Q: The target is the periplasmic component of an ABC-type phosphate transport system from Hahella.

Target sequence: MLRIITIVFALIYPLLQAQAVEAEVAIIVNPKANLDLSNEDIQKLFLAKQAFLPNGEKATIVAIDSSSELFEEFCAKVVNKGSRQFLSYWSRLVFTGKAAPMVTAPSNQDIKELVAKNSNYIGFISAAELDDTVKAVKTY

Starting minibinder sequence: DYIPDLEIVFKNMNPSSKHNRKTAREIIRRIKQIKPMLRRLSRSEIVDVFRDIKKDFVEEGLIEDLKVSFDGDKLILDFKFPENQ

Here is the predicted structure of the unmutated complex.
């Protein structure tokens, strides 16, 4: 019985790891904000088509440095854009005064720290970097 | 095909009227805010960004014209402001 349980565990373990590779981008907020966001809400916020979080606070967008693979994955999976299309869009938006610049951070850890300290911040990280300092509202 | 050492050169940013000088200072401030994003774009994408900006600012009466060119890695922005006689 004990050896049969070990063999079954060894067969199941690789399948669980393969499934974990599917979720790569997590949208994160301050855990105290207790926010529930739809895919549409997330897209509108990150495209500055919606300025406010559901709790009434003005959203501040936090993004990883645009040279990162995470940035490209976010653009494709969350807002359905190439990274240069997203940057061109934001460049025009900021220059015409329709939004403040996104806050840029150099790492997943820096994004988590900013989001954990500020109730109005919304950002994205690799889902593998999630911990209990932030709340994931959606993964992609 | 992006420009990591992008430099921005402004021309004609000291117009005579107080209103136009305020607009010129605001333009400079906003270009500094977008420069990190512009460094990640190709030359043609940068020209397209400023073509869209020109259209908006001309329609709003904030500028009369904007000419965009490159001298190597230098983006040259040559503004013309409306005359307030």
């Amino acid at each position: 019985m004990l050896r049969i349980i070990t063999i079954v565990f060894a067969l199941i373990y690789p399948l669980l790891q393969a499934q974990a590779v599917e979720a790569e981008v997590a949208i994160i907020v301050n855990p105290k904000a207790n926010l529930d966001l739809s895919n549409e809400d997330i897209q509108k916020l990150f495209l500055a088509k919606q300025a406010f979080l559901p709790n009434g606070e003005k959203a501040t967008i936090v993004a990883i440095d645009s040279s990162s693979e995470l940035f490209e994955e976010f653009c494709a999976k969350v807002v359905n854009k190439g990274s240069r299309q997203f940057l061109s869009y934001w460049s025009r938006l900021v220059f015409t005064g329709k939004a403040a610049p996104m806050v840029t951070a150099p790492s997943n850890q820096d994004i988590k720290e900013l989001v954990a300290k500020n109730s109005n911040y919304i950002g994205f990280i690799s889902a593998a970097e999630l911990d209990d300092t932030v709340k994931a509202v959606k993964t992609y | 095909d992006y420009i990591p050492d992008l430099e921005i050169v402004f021309k004609n940013m000291n117009p005579s009227s107080k209103h136009n000088r305020k607009t010129a200072r605001e333009i400079i401030r906003r270009i500094k805010q977008i420069k990190p994003m512009l460094r990640r774009l190709s030359r043609s994408e940068i020209v397209d960004v400023f073509r869209d900006i020109k259209k908006d600012f001309v329609e709003e009466g904030l500028i009369e014209d904007l000419k965009v060119s490159f001298d190597g890695d230098k983006l040259i922005l040559d503004f013309k402001f409306p005359e307030n006689q």

A: All structures and binding outcomes discussed here are computed predictions, not measurements.

Q: Binder Met37, in helix 1, rests against the target's Leu87, Trp90 and Ser91. What does M37T do?

A: Predicted affinity decreases sharply, so the starting design remains the baseline. The mutant cannot be placed reliably on the target, leaving its contacts unknown. Threonine probably lacks the reach to cover this largely nonpolar patch, and its branched shape suits a helix less well.

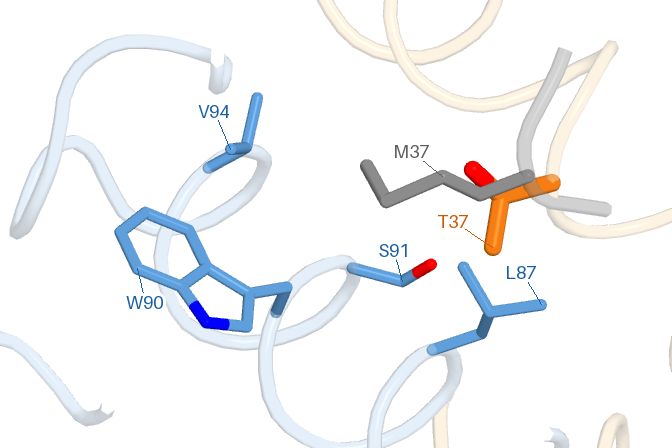
M37T, with the old side chain in gray, the new one in orange, and target Leu87, Trp90, Ser91 and Val94 in blue. The close-ups each come from a single predicted structure, whose polar contacts are dashed; some don't hold up in repeat predictions, and the text doesn't count them.

Q: One turn along, binder Arg40 contacts target Ser67 and Leu87. How does R40K fare?

A: Predicted binding is much weaker, and arginine stays. Lys40 keeps the Leu87 contact but loses Ser67. Both side chains are positive, so charge alone seems not to be what counts here.

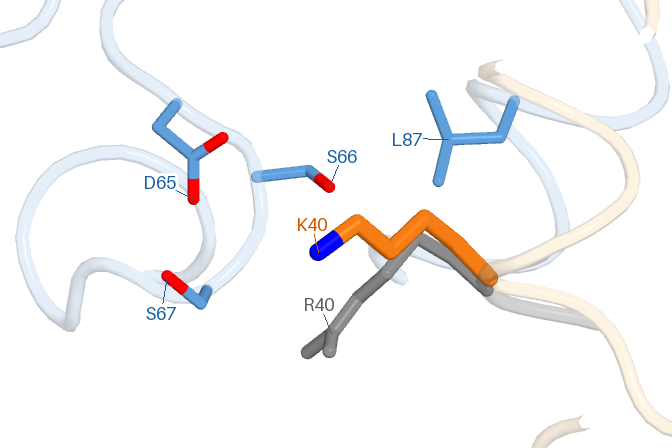
R40K beside target Asp65, Ser66, Ser67 and Leu87.

Q: In helix 2, binder Asp56 only grazes target Thr96. What about D56V?

A: Predicted affinity increases, and this mutant becomes the baseline. Val56 settles against Thr96, while binder Val49 gains a contact with target Arg92. A small hydrophobic group probably suits the threonine's methyl better than a carboxylate, which is costly to shield from water.

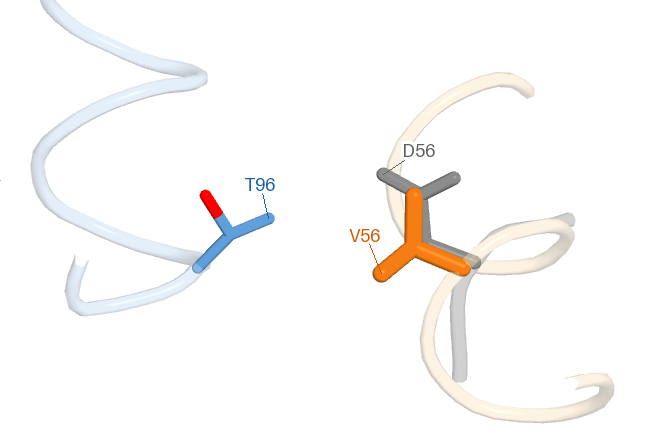
D56V beside target Thr96.

Q: Back at binder Arg40, which still meets target Ser67 and Leu87, what happens with R40E?

A: It is expected to hurt badly and is dropped. Glu40 retains only Leu87. Lysine and glutamate carry opposite charges yet fare alike, so charge reversal is unlikely to be the whole explanation.

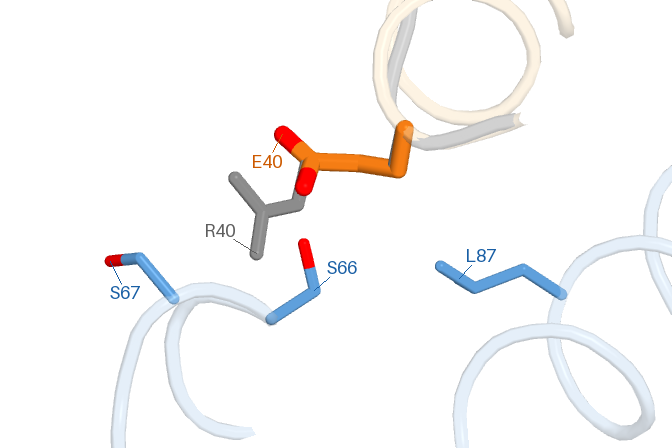
R40E with target Ser66, Ser67 and Leu87.

Q: Binder Glu26, in helix 1, has no consistent contact with the target. What comes of E26M?

A: Predicted binding is stronger, so E26M joins D56V in the baseline. Met26 has no consistent target partner either, and the contacts do not explain the gain. An effect on the binder's own helix is possible, but that is conjecture.

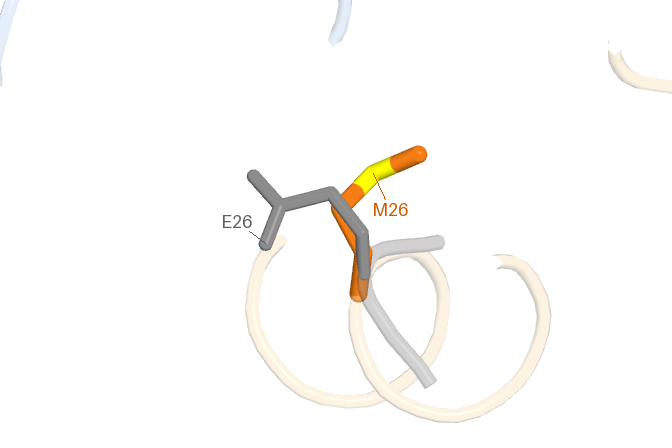
E26M, with no target residue near enough to be drawn.

Q: Binder Leu41 sits in the loop between the helices, against target Arg84. How does L41Y do?

A: There is a large decrease in predicted affinity, and leucine is kept. No dependable bound arrangement emerges for the mutant. The rigid tyrosine ring may be too bulky for the space that leucine fills.

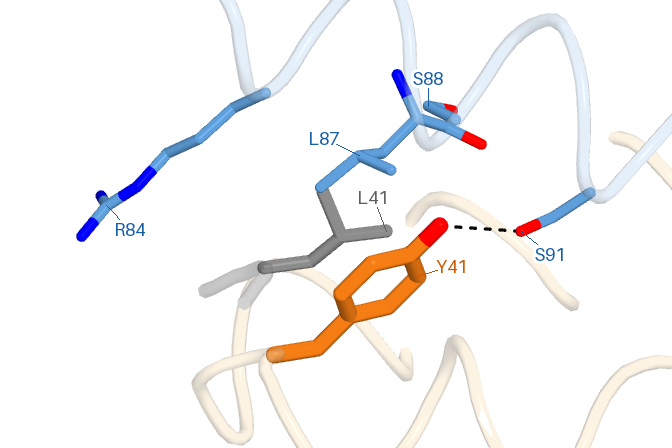
L41Y among target Arg84, Leu87, Ser88 and Ser91.

Q: Binder Ile31, in helix 1, leans on target Phe95. What is the effect of I31A?

A: It is expected to help, and is carried forward with D56V and E26M. Ala31 hardly reaches Phe95, but binder Phe50 now meets that ring. Trimming the side chain may make room for the two aromatic residues to come together, trading one contact for a more useful one.

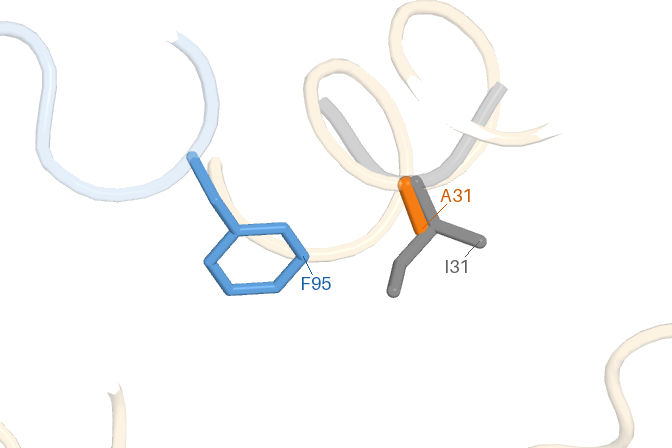
I31A next to target Phe95.

Q: Binder Ile34, on the same helix, touches target Ser91, Val94 and Phe95. And I34V?

A: Predicted affinity is about the same, so the baseline stands. Val34 keeps those partners, and binder Ala31 makes fuller contact with Phe95. Small packing adjustments may make up for the missing methyl group.

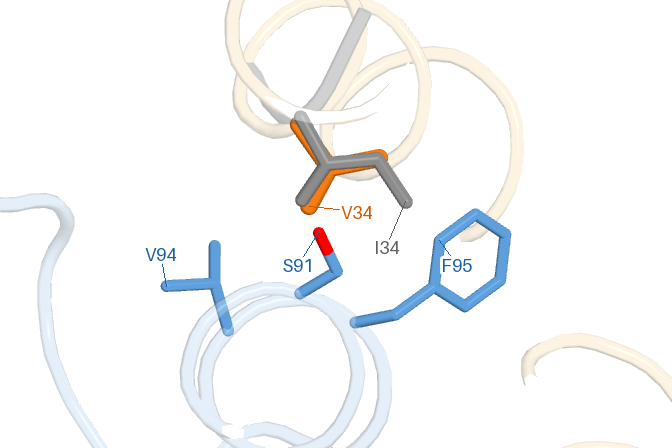
I34V with target Ser91, Val94 and Phe95.

Q: Binder Glu60, in helix 2, just brushes target Lys98. What does E60N change?

A: Predicted binding hardly moves, and the substitution is not adopted. Asn60 has no lasting target contact. The original interaction is probably too marginal for its loss to matter.

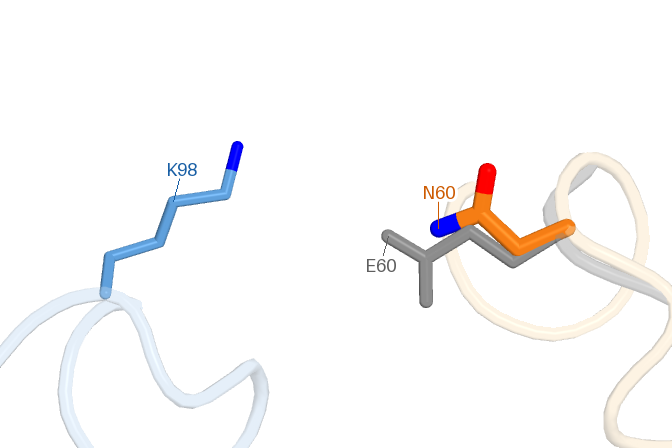
E60N near target Lys98.

Q: Binder Phe57, also in helix 2, lies against target Phe95 and Thr96. How about F57L?

A: It is expected to be neutral, so phenylalanine stays. Leu57 holds on to Phe95 but gives up Thr96, while binder Glu60 forms a salt bridge with target Lys98. Leucine may supply enough hydrophobic surface, or the new bridge may offset the loss.

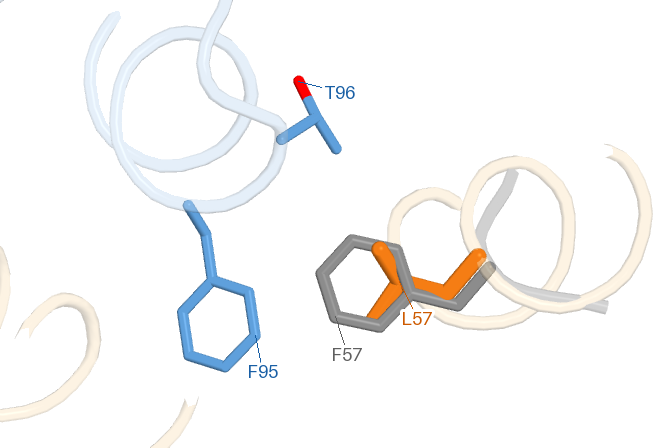
F57L beside target Phe95 and Thr96.

Q: In the current baseline, binder Arg40 contacts target Ser66 as well as Ser67 and Leu87. What does R40F give?

A: Predicted affinity holds level, and the baseline is unchanged. Phe40 covers the same residues, which suggests that neither arginine's charge nor its side-chain hydrogen bonding is needed in this background.

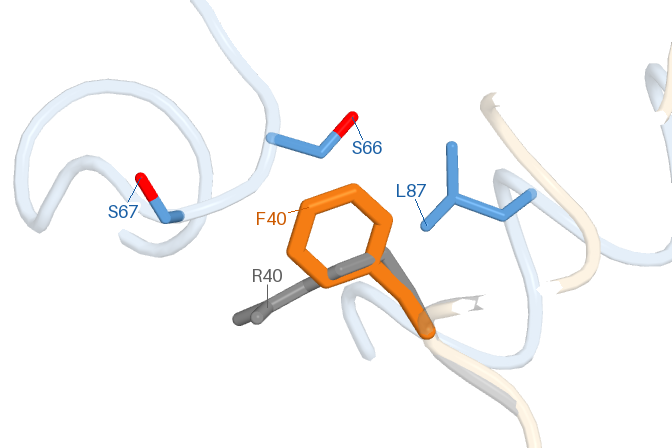
R40F alongside target Ser66, Ser67 and Leu87.

Q: Binder Gln33, in helix 1, sits against target Val94 and Pro101. What happens with Q33Y?

A: The mutant roughly matches the baseline in predicted binding and is set aside. Tyr33 meets the same nonpolar partners. An aromatic ring is compatible with them, but it reaches nothing new.

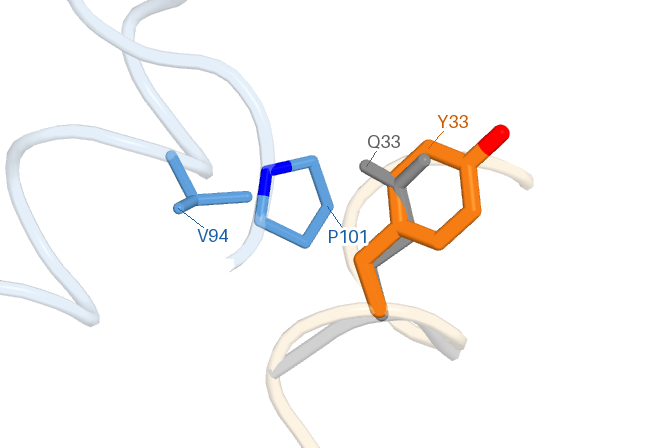
Q33Y by target Val94 and Pro101.

Q: And Q33W, replacing that same glutamine next to target Val94 and Pro101?

A: Again predicted affinity is essentially unchanged, and Gln33 remains. Trp33 also contacts just Val94 and Pro101. The position seems to have room for bulk without rewarding it.

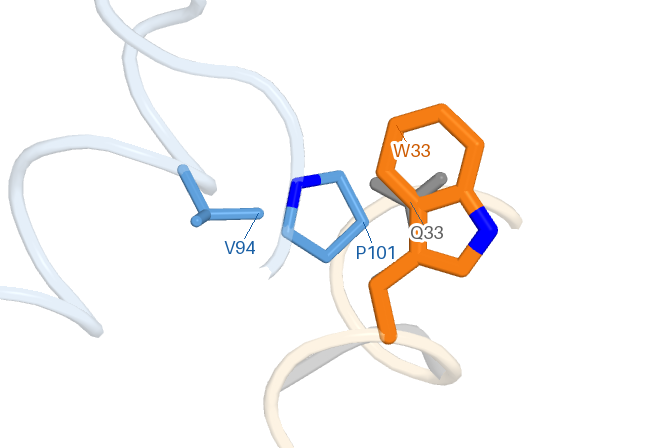
Q33W by target Val94 and Pro101.

Q: Binder Asp52, in helix 2, lies against target Arg92 and forms a salt bridge with it. What does D52M do?

A: It is expected neither to help nor to hurt, so aspartate is retained. Met52 loses the bridge but still touches Arg92. Nonpolar contact along the arginine may compensate, or the bridge may be worth little in competition with water.

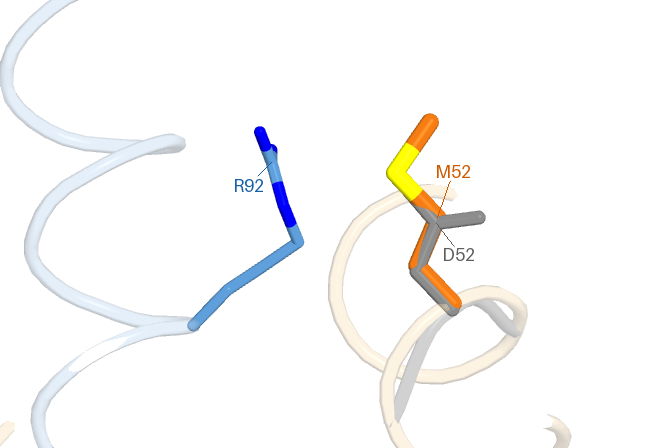
D52M next to target Arg92.

Q: Binder Asp48, a turn earlier in helix 2, has no regular partner on the target. How does D48E compare?

A: Predicted binding is much as before, and the baseline stays. Glu48 keeps the charge and adds length, but apparently not in a way that engages the target, since it finds no regular partner either.

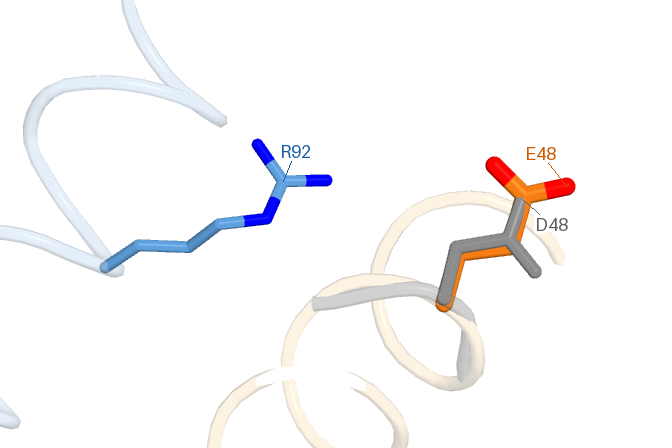
D48E with target Arg92.

Q: Returning to binder Glu60 and its glancing contact with target Lys98, what about E60W?

A: No real change appears in predicted affinity, so it is not carried forward. Trp60 does lie against target Thr96 and Lys98. The added contact may be too peripheral to contribute much.

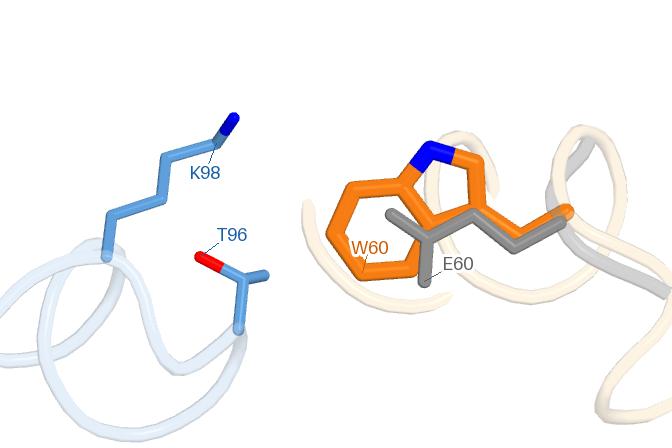
E60W beside target Thr96 and Lys98.

Q: What if binder Asp48, still without a stable target contact, loses its charge through D48Q?

A: Predicted binding stays comparable, and Asp48 is kept. Gln48 does not engage the target either. Elsewhere, binder Glu60 forms a salt bridge with target Lys98, again with no net benefit, which suggests that this pairing matters little.

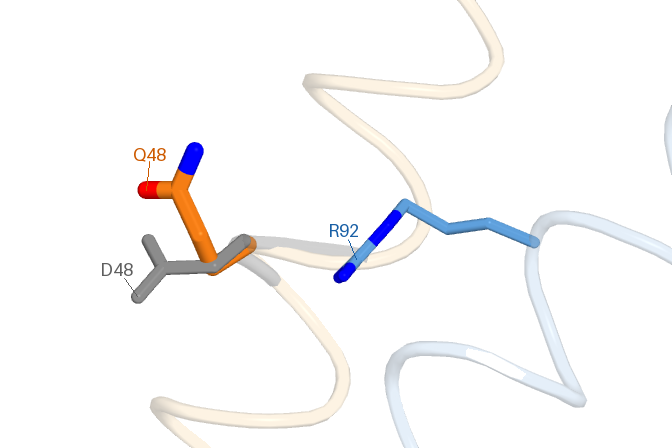
D48Q with target Arg92.

Q: In the binder's loop, Leu41 rests on target Arg84. What follows from L41S?

A: Predicted affinity decreases, so leucine stays. Ser41 only skims target Arg84 and Ser88. Taken with the larger predicted loss for tyrosine, this suggests that the site prefers a medium-sized aliphatic group, perhaps to lie along the arginine's hydrocarbon stem.

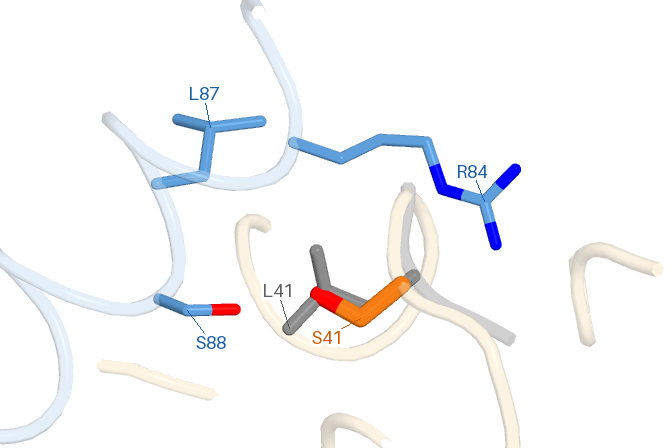
L41S near target Arg84, Leu87 and Ser88.

Q: Binder Arg40 spans target Ser66, Ser67 and Leu87. What does R40A do?

A: Predicted binding is about equal, and the baseline keeps arginine. Ala40 makes only faint contact with target Ser66, Arg84 and Leu87, so a long side chain looks dispensable here. Lost contacts therefore cannot readily explain the large predicted losses with lysine and glutamate. Those mutants come from earlier baselines, which may be less forgiving, but the cause is unresolved.

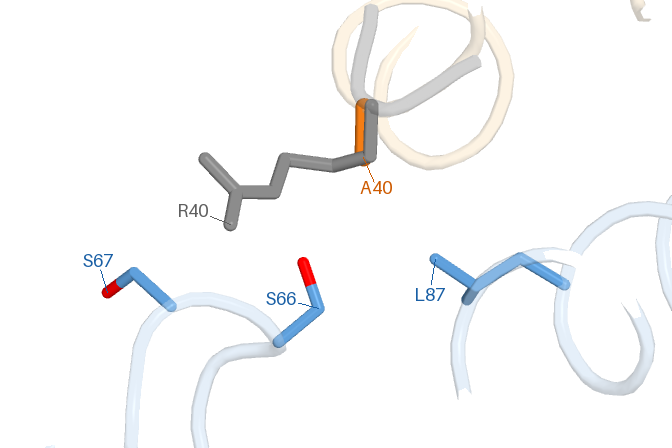
R40A with target Ser66, Ser67 and Leu87.

Q: Which design comes out best overall?

A: It is E26M/I31A/D56V, with much stronger predicted binding than the start and a confidently modelled interface.

Its sequence: DYIPDLEIVFKNMNPSSKHNRKTARMIIRRAKQIKPMLRRLSRSEIVDVFRDIKKVFVEEGLIEDLKVSFDGDKLILDFKFPENQ

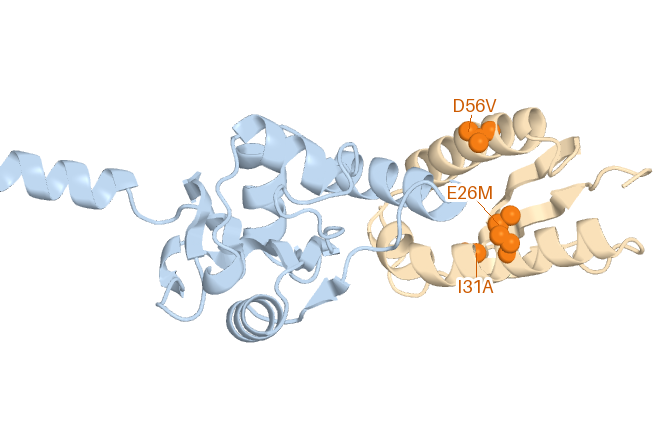
The whole E26M/I31A/D56V complex, with the target in pale blue, the binder in pale orange and the substituted side chains as orange spheres.

Q: What does this target want from a binder?

A: The predictions favor a mostly hydrophobic cradle for target Phe95, formed by binder Ile27, Ile34, Phe50, Ile53 and Phe57, with binder Arg30 hydrogen bonding to the Phe95 backbone. Fit appears to count more than bulk: alanine is preferred to isoleucine at binder position 31, and valine at 34 or leucine at 57 is tolerated. They also favor valine over aspartate at 56, facing target Thr96, and methionine at 26, for reasons the contacts leave open.

Along the target's helix, they favor a long, flexible binder Met37 over target Leu87, Trp90 and Ser91, and a medium aliphatic binder Leu41 against target Arg84. Binder Glu45 and Asp52 form salt bridges with target Arg84 and Arg92 respectively, though the first is untested and the second looks replaceable. Binder positions 33, 48 and 60 accept the substitutions tried without predicted gain.

The choices to avoid, by these predictions, are threonine at 37, tyrosine or serine at 41, and lysine or glutamate at 40, where arginine, phenylalanine and alanine serve about equally in the best design.